# Side-chain swaps in a minibinder against bacteriophage lambda protein D

The target is head decoration protein D of bacteriophage lambda, which stabilizes the phage capsid. The site spans its N-terminal segment, the loop around Y59 to D66, and neighboring strands.

Target sequence: MARYNKIFAGPVSETLPQVQERLCAATILPGTALVESGSSFAQAGANALTKVYIAQDNYLAMKGVDDAWPANDRIIGMEMLDEQFFNVRVPTGTNVARGSQLTTSAAGKFVLATTGQRVIMIAEEAYNNTSGSDQLVRARVARNQLAAA

Starting 75-residue minibinder: HHHYHSRHVDSLRYELRDDDNVGIIDILGPLRFEKLDDGRYRVYVDWRSYDNGRDVRMRESQSITEEELDRLLSQ

Modelled complex:
């Protein structure tokens, strides 16, 4: 059963994430982390330490959350604000509890932070991803903090 | 000096189906768009969705191609 259909997950508010349009050389899955690369976007890697954006779903092109943005095209990254919610992509094998501290990993996907890693998101639901594929998990934006022991 | 056009479109609704993931997108009208110098269109979107038991709403603008706009308007 599909979990979510959109990447931006609230709240219903007048304070909304800003969107940025930039070229990106890579194919990008919605709900993954992006970083700046010059005037372009690049996929974030593990424990990203610079400003992180979340890739939006390409809904204006009638694409869903599992449809990648094509390589070498303009894509939409969302600037995250404190207390906003996003459905973030978590690889299979990750067991998330509500309150889990999440950091970036390969292909900009989100995993549990270990001590000293940068926390980008806090999980807002429990979900043990044993599905065999990526799944979206509801999360809230964390302030620029490091995971404690 | 920019030229732009807008059309009066009350609202648009469409489905996104990807395996078991069926999303309904409401773009609350009127849809506003303007032609850019490079032939793309800037669209001003006020969208909402009911996603896994929660209302989600966002206002934004993005630039899209003429082909993407034509497909959107044909919904």
């Amino acid at each position: 059963m599909a979990r979510y259909n959109k990447i931006f997950a609230g709240p219903v508010s007048e304070t909304l994430p800003q969107v940025q349009e930039r070229l990106c050389a890579a194919t990008i899955l919605p709900g993954t982390a992006l970083v700046e690369s010059g005037s372009s976007f690049a996929q974030a890697g593990a424990n990203a330490l610079t400003k992180v954006y979340i890739a939006q779903d390409n809904y204006l092109a009638m694409k869903g959350v599992d449809d990648a943005w094509p390589a070498n095209d303009r894509i939409i990254g969302m600037e995250m604000l404190d207390e906003q919610f996003f459905n973030v992509r978590v690889p299979t094998g990750t067991n998330v509890a509500r309150g889990s501290q999440l950091t970036t990993s390969a292909a900009g996907k989100f995993v549990l932070a270990t001590t000293g890693q940068r926390v980008i998101m806090i999980a807002e639901e429990a979900y043990n991803n044993t599905s065999g594929s990526d799944q979206l998990v509801r999360a809230r934006v964390a302030r620029n903090q490091l995971a404690a022991a | 000096h920019h030229h732009y056009h807008s059309r009066h479109v009350d609202s648009l609704r469409y489905e996104l189906r990807d395996d078991d993931n069926v999303g309904i997108i409401d773009i609350l009208g009127p849809l506003r768009f303007e032609k850019l110098d490079d032939g793309r269109y800037r669209v001003y979107v006020d969208w909402r969705s009911y996603d896994n038991g929660r209302d989600v709403r966002m206002r934004e603008s993005q630039s899209i191609t003429e082909e993407e706009l034509d497909r959107l308007l044909s919904q």

All structures and binding effects here come from modelling, not from experiment. Each mutant is built on, and compared with, the working design, meaning the best design up to that point. Swaps are always in the binder, and target residues are identified as such.

## W47K, R54W and D55L

W47, on strand 4, lies against target K6 and Y59 and hydrogen-bonds to the latter. On strand 5, R54 sits against the like-charged target R138, and D55 grazes target V12. The mutant is predicted to be strongly deleterious and has no reliable pose. Losing the broad indole ring is a plausible cause, particularly as lysine brings positive charge toward target K6.

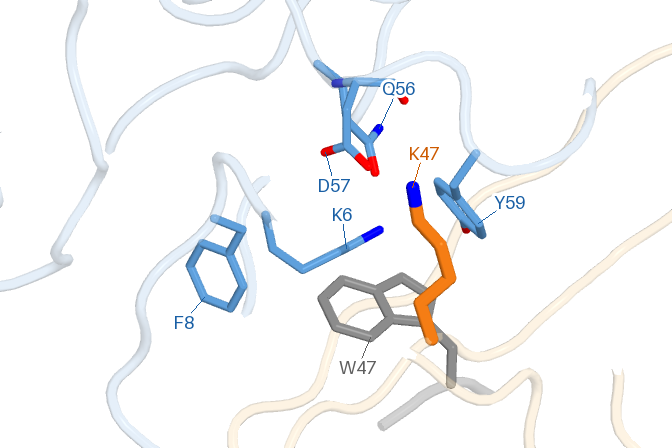
W47K, overlaid on the earlier pose near target K6 and Y59, with the old side chain gray, the new one orange and target residues blue. Here and below, any dashes link polar atoms that lie close in one sampled model; the description keeps to bonds found in a majority of the models.

## V22T, W47A and M58E

V22, on strand 2, brushes target N5, W47 spans target K6 and Y59, and M58, on strand 5, rests on target F8 and P17. The predicted effect is strongly deleterious. A47 still touches target Y59 but loses the hydrogen bond and the K6 contact. E58 forms a salt bridge with target K6 and a hydrogen bond to target Q56, yet lies near the negative target D57. These polar gains probably cannot replace the lost nonpolar surface.

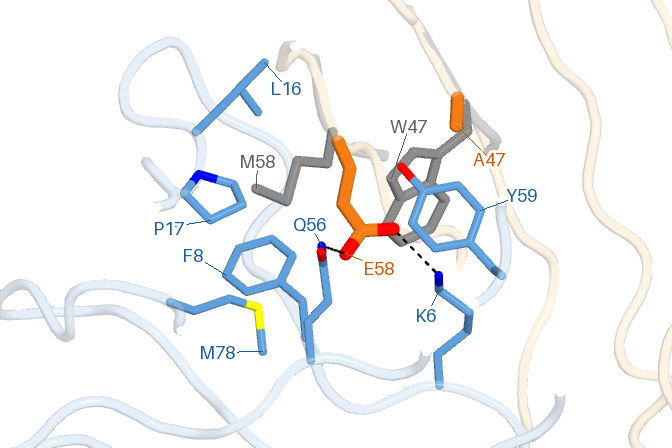
M58E and W47A, with target K6, F8, P17, Q56 and Y59.

## S63A and L72T

S63, on strand 5, hydrogen-bonds to target E21 and R74, including a backbone bond to E21. L72, in the helix, lightly touches target L60 and M62. Together the swaps are predicted to be highly deleterious, and the binder cannot be placed with confidence. Alanine lacks the serine hydroxyl, which may matter here, although L72T could also contribute.

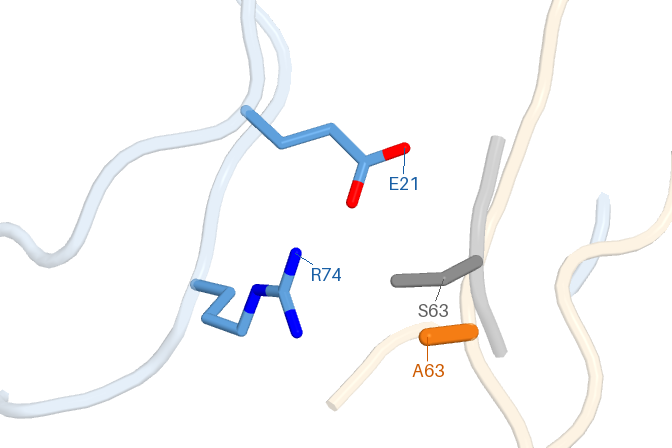
S63A, overlaid on the earlier pose beside target E21 and R74.

## G23T, V56I and Q75H

G23, on strand 2, barely reaches target N5. V56, on strand 5, contacts target F8 and A9, and the terminal Q75 lies on target M62. This mutant is predicted to be deleterious. T23 gains a hydrogen bond to target N5, H75 keeps its contact, and I56 trades target F8 for K6. Binder L16 loses target Y59 and M62, so a small shift across the interface may outweigh the local gain.

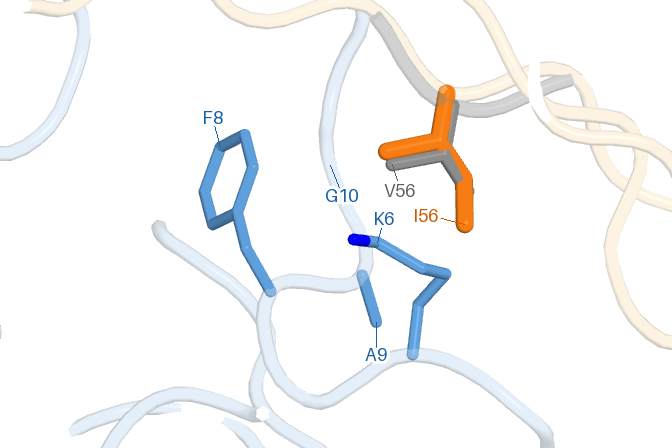
V56I, with target K6, F8, A9 and G10.

## D18N, N21D and G23I

D18, on strand 1, sits near the like-charged target D66. On strand 2, N21 hydrogen-bonds to target N5, which G23 only skims. The combination is predicted to be beneficial and becomes the working design. N18 hydrogen-bonds to target N5 and D66, D21 keeps its bond to N5, and I23 packs against target N5 and K6. Relieving the repulsion and adding a side chain at position 23 both plausibly help, though their contributions cannot be separated.

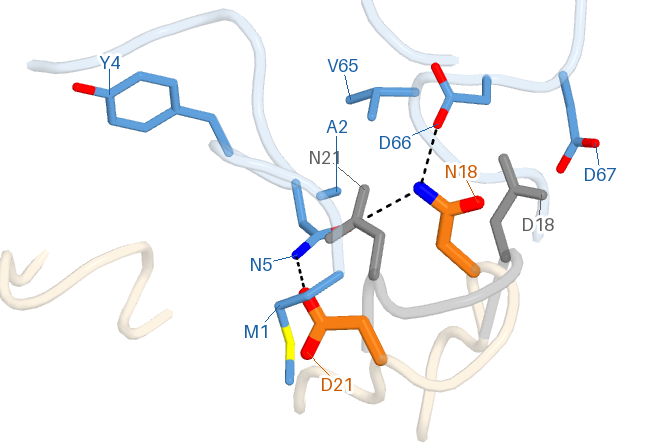
D18N and N21D, with target M1, N5 and D66.

## D19K and E60T

D19, in a loop, has no steady partner. E60, on strand 5, contacts target V19 and hydrogen-bonds to target Q56 and Y59. The pair is predicted to be strongly deleterious. K19 forms a salt bridge with target D66, but T60 loses the V19 contact and the Y59 bond. Threonine is probably too short to do all that glutamate does here.

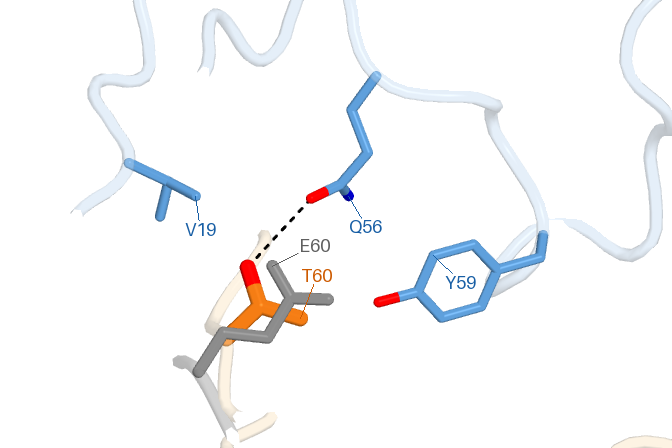
E60T, with target V19, Q56 and Y59.

## Y14F, L72F and Q75L

Y14, on strand 1, hydrogen-bonds to the backbone of target Y59 and rests on target M62. L72 contacts target L60, and Q75 contacts target M62. A strongly deleterious effect is predicted. Both phenylalanines retain their packing, but F14 has no hydroxyl for the hydrogen bond, and L75 hardly reaches target M62. The missing bond may be what aligns the binder with this loop.

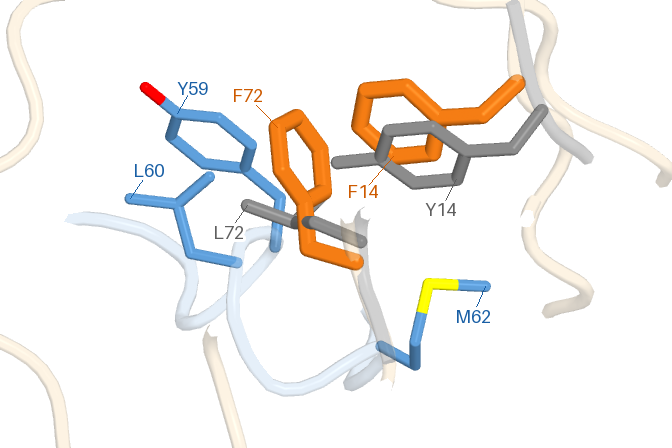
Y14F and L72F, with target Y59, L60 and M62.

## D51W, Q62L and S63N

D51, on strand 4, lies along target Y4, N5 and K6 and hydrogen-bonds to the backbone of N5 and K6. Q62, on strand 5, contacts target L60 and I76, while S63 bonds to target E21 and R74. The mutant is predicted to be severely deleterious, with no dependable pose. Bulky tryptophan probably cannot reproduce the carboxylate's backbone bonds, and asparagine may fit poorly at position 63.

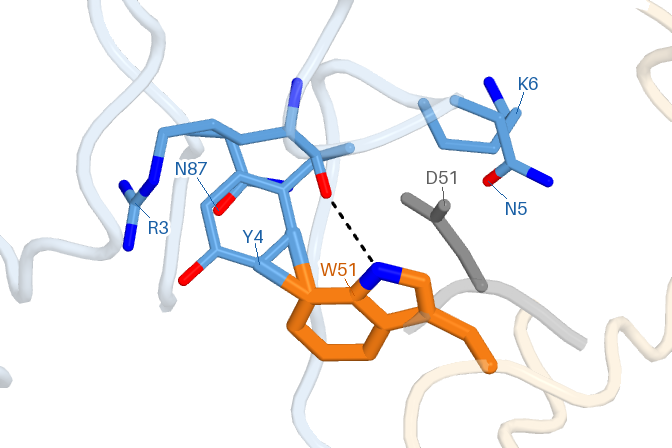
D51W, with target R3, Y4, N5 and K6.

## R40K and R59T

R40, on strand 4, is near the like-charged target R74, and R59, on strand 5, lies against target L16. These swaps are predicted to be strongly deleterious, leaving the binding mode uncertain. Lysine preserves the charge, so the shortened side chain at position 59 is a candidate cause, but the contacts explain little of so large an effect.

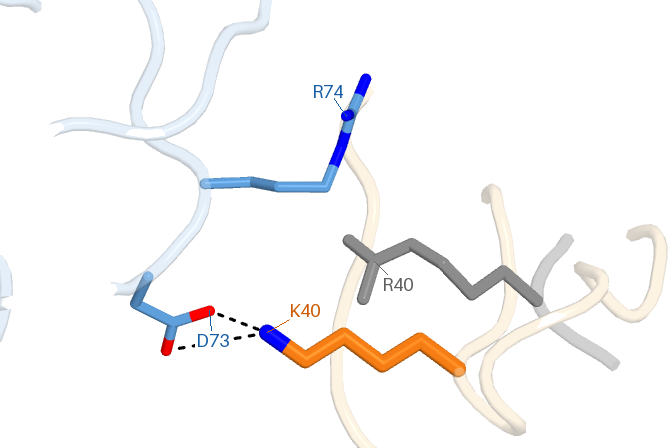
R40K, with target D73 and R74.

## N52G, V56L and R71K

N52, in a loop, hydrogen-bonds to the backbone of target R3 and touches target Y4. V56 contacts target A9, and the helical R71 contacts target M62. The prediction is strongly deleterious, and no credible pose emerges. Glycine may loosen the loop and leucine may suit the space by target A9 poorly, but neither swap is isolated.

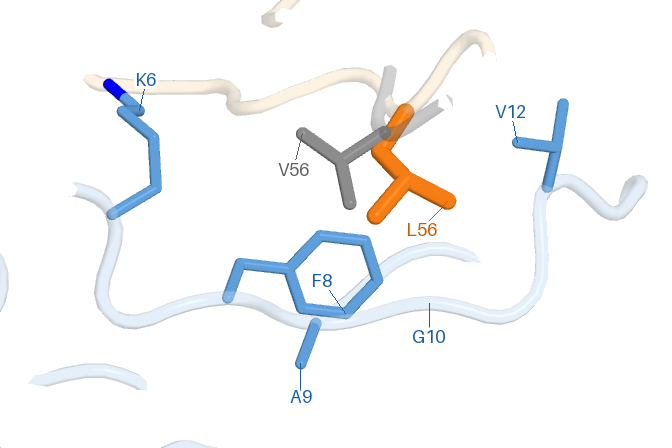
V56L, overlaid on the earlier pose near target F8, A9 and V12.

## V45A, R71S and Q75R

V45, on strand 4, packs against target L60, while R71 and Q75 both touch target M62. This set is predicted to be highly deleterious and yields no trustworthy complex. Alanine and serine are smaller than the residues they replace and probably leave these hydrophobic target side chains less well covered.

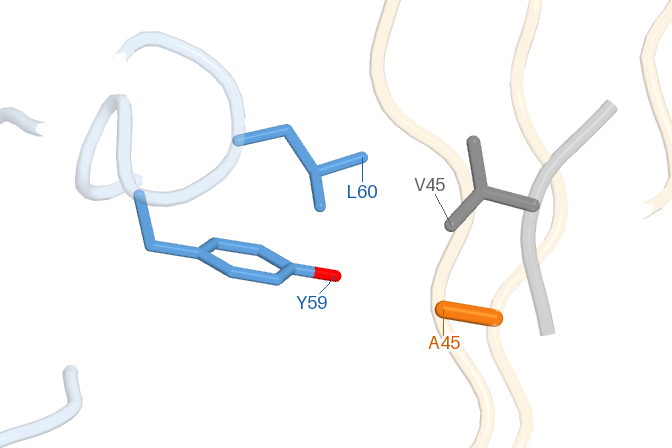
V45A, with target Y59 and L60.

## L16V and D55E

Binder L16, on strand 1, contacts target Y59 and M62, and D55 only grazes target V12. The pair is predicted to be beneficial and is carried into the working design. V16 now lies on target M62 and K63, and E55 packs against target V12, although binder N52 loses its bond to target R3. Valine suits a β-strand, and glutamate's extra methylene extends its reach, so either swap may account for the gain.

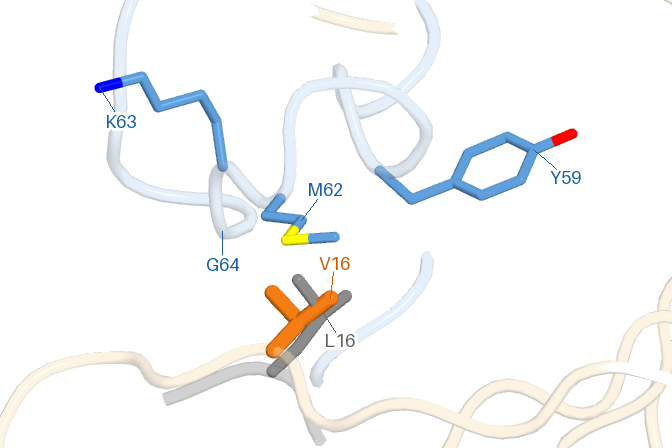
L16V, with target Y59, M62 and K63.

## I27Y and R57K

I27, on strand 2, just reaches target L60, and R57, on strand 5, brushes target F8 and L16. The mutant is predicted to be strongly deleterious, without a reliable pose. Such marginal contacts do not explain the result, though tyrosine could crowd the interface or the binder's own fold.

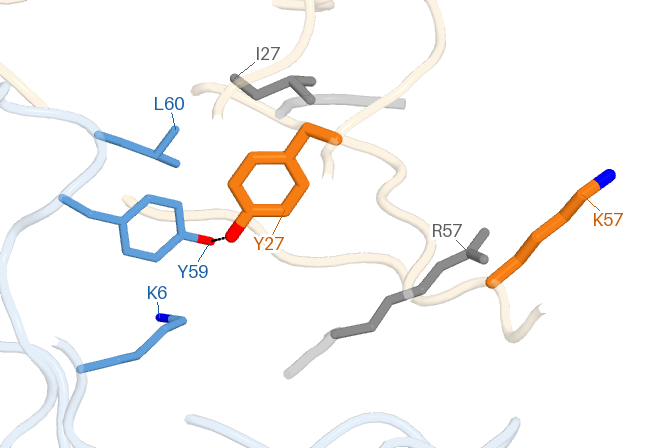
I27Y and R57K, with target K6, Y59 and L60.

## E60D and L72Q

E60 touches target V19 and hydrogen-bonds to target Q56 and Y59, while L72 skims target L60 and M62. The swaps are predicted to be severely deleterious. The binder adopts a different pose, in which D60 keeps the Y59 bond but loses Q56 and V19, and Q72 contacts target M62. As with E60T, shortening position 60 appears costly, here even with the charge retained.

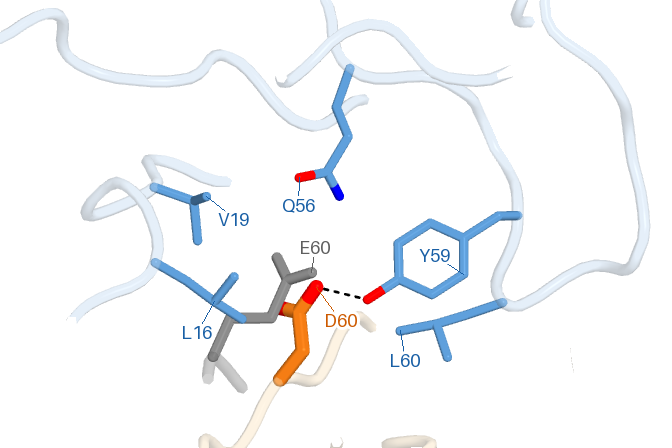
E60D, with target V19, Q56, Y59 and L60.

## R40M, Q62V and L72R

R40 lies against target R74, Q62 contacts target L60 and I76, and L72 is at the edge of target L60 and M62. Their replacement is predicted to be strongly deleterious. M40 removes a like-charge pairing but hardly touches target R74, V62 keeps both partners, and R72 bonds to the backbone of target L60. Binder I64 loses target L60 and binder I23 loses target K6, so disturbed packing may outweigh the better electrostatics.

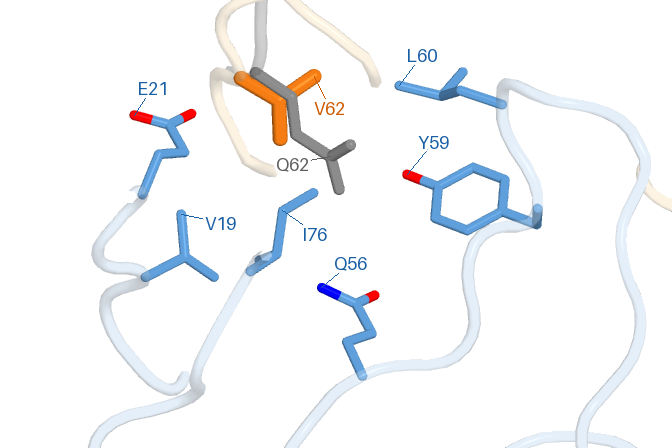
Q62V, with target L60, I76 and neighboring residues.

## R17S and L72M

R17, on strand 1, grazes target G64, and L72 lightly touches target L60 and M62. The predicted outcome is deleterious. S17 brushes target D67 and M72 packs on target L60, but binder N18 loses its bond to target D66 and binder I23 loses target K6. Weakening these contacts, both gained earlier, may explain the decline.

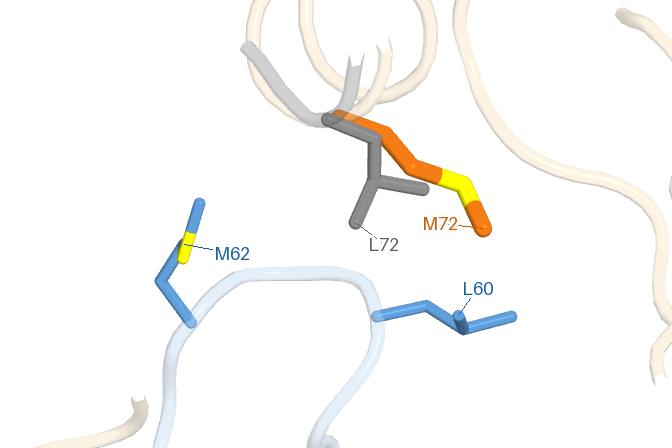
L72M, with target L60 and M62.

## Y14T, V16K and D51V

Y14 bonds to the backbone of target Y59, V16 rests on target M62 and K63, and D51 bonds to the backbone of target N5 and K6. The mutant is predicted to be highly deleterious, and its placement is unresolved. Threonine probably falls short of the target loop, lysine brings like charge toward target K63, and valine has no side-chain hydrogen-bond acceptor.

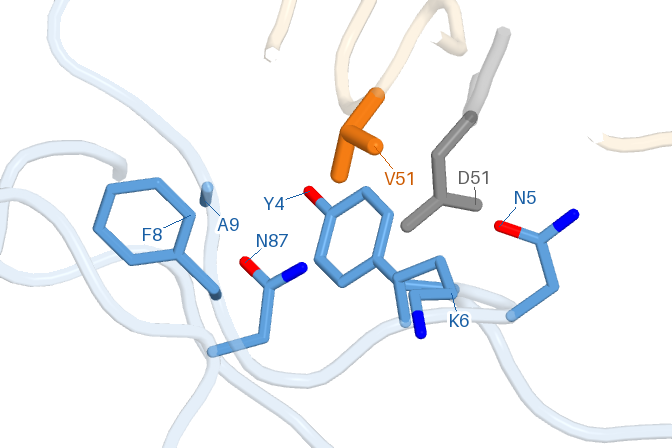
D51V, with target Y4, N5 and K6.

## I23V, R59S and S63K

I23 packs against target N5 and K6. R59 forms a salt bridge with target E14 and touches target L16, and S63 hydrogen-bonds to target E21. The swaps are predicted to be strongly deleterious, with no convincing pose. Serine cannot maintain the salt bridge at position 59, and lysine at 63, although complementary to target E21, may be too large and too near target R74.

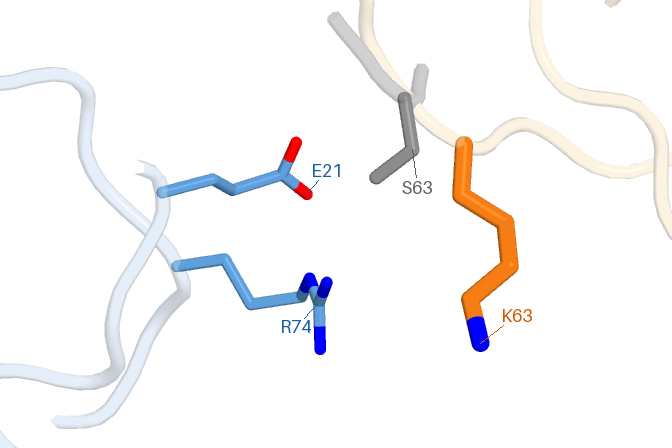
S63K, overlaid on the earlier pose beside target E21 and R74.

## Y14P, R54Q and R71Y

Y14 bonds to the backbone of target Y59 and, like R71, contacts target M62. R54 lies against target R138. A severely deleterious effect is predicted, and the complex is not modelled with confidence. Proline removes the tyrosine's contacts and probably disrupts strand 1, which could mask any benefit from removing the charge at position 54.

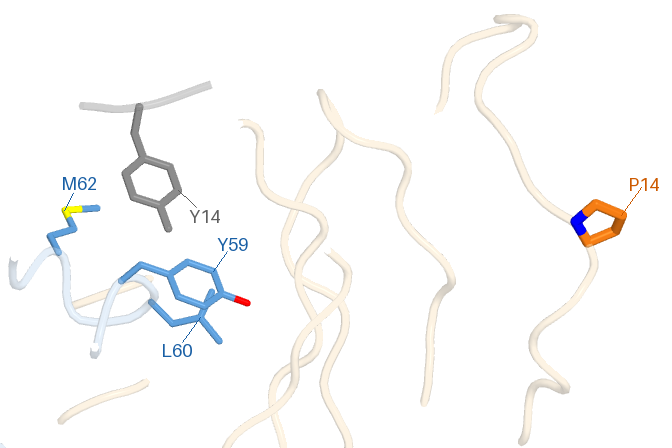
Y14P, overlaid on the earlier pose near target Y59, L60 and M62.

## The resulting design

The best design carries L16V, D18N, N21D, G23I and D55E. This combination is predicted to be beneficial relative to the start, and its interface is modelled with confidence.

Final sequence: HHHYHSRHVDSLRYEVRNDDDVIIIDILGPLRFEKLDDGRYRVYVDWRSYDNGREVRMRESQSITEEELDRLLSQ

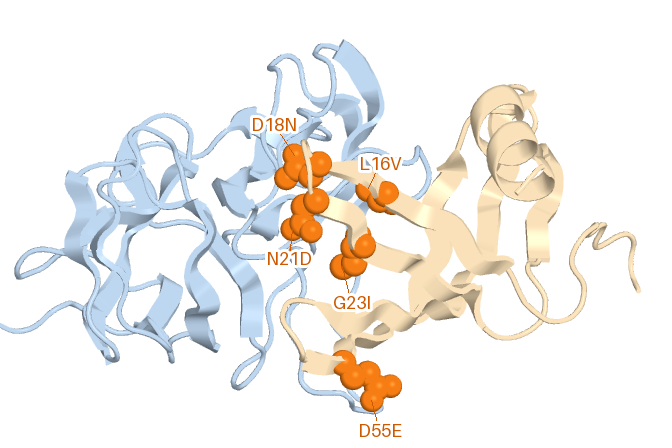
The final complex, with the target pale blue, the binder pale orange and side chains that differ from the start as orange spheres.

## What the predictions favor

Because every mutant combines swaps, preferences at single positions are inferences. Along the target's N-terminal segment, the predictions favor an aspartate at binder position 51 to bond with the backbone, a hydrogen-bond acceptor at 21, isoleucine at 23 against target N5 and K6, and nonpolar V56 and M58 near target A9 and F8. Binder E55 reaches target V12, and R59 pairs with target E14.

Target Y59 appears central, engaged by the binder's Y14 hydroxyl, W47 ring and full-length E60 side chain. Nearby, the predictions favor compact, nonpolar V16 on target M62, neutral N18 beside target D66, and small, polar S63 at target E21. Binder Q62, I64 and R71 cover target L60 and M62, and every mutant that replaces binder L72 fares worse.

The predictions argue against shortening positions 59 or 60, removing the aromatic side chains at 14 or 47, and enlarging 51 or 63. A new salt bridge or a removed like-charge pairing does not appear to compensate when established packing and hydrogen bonds are lost.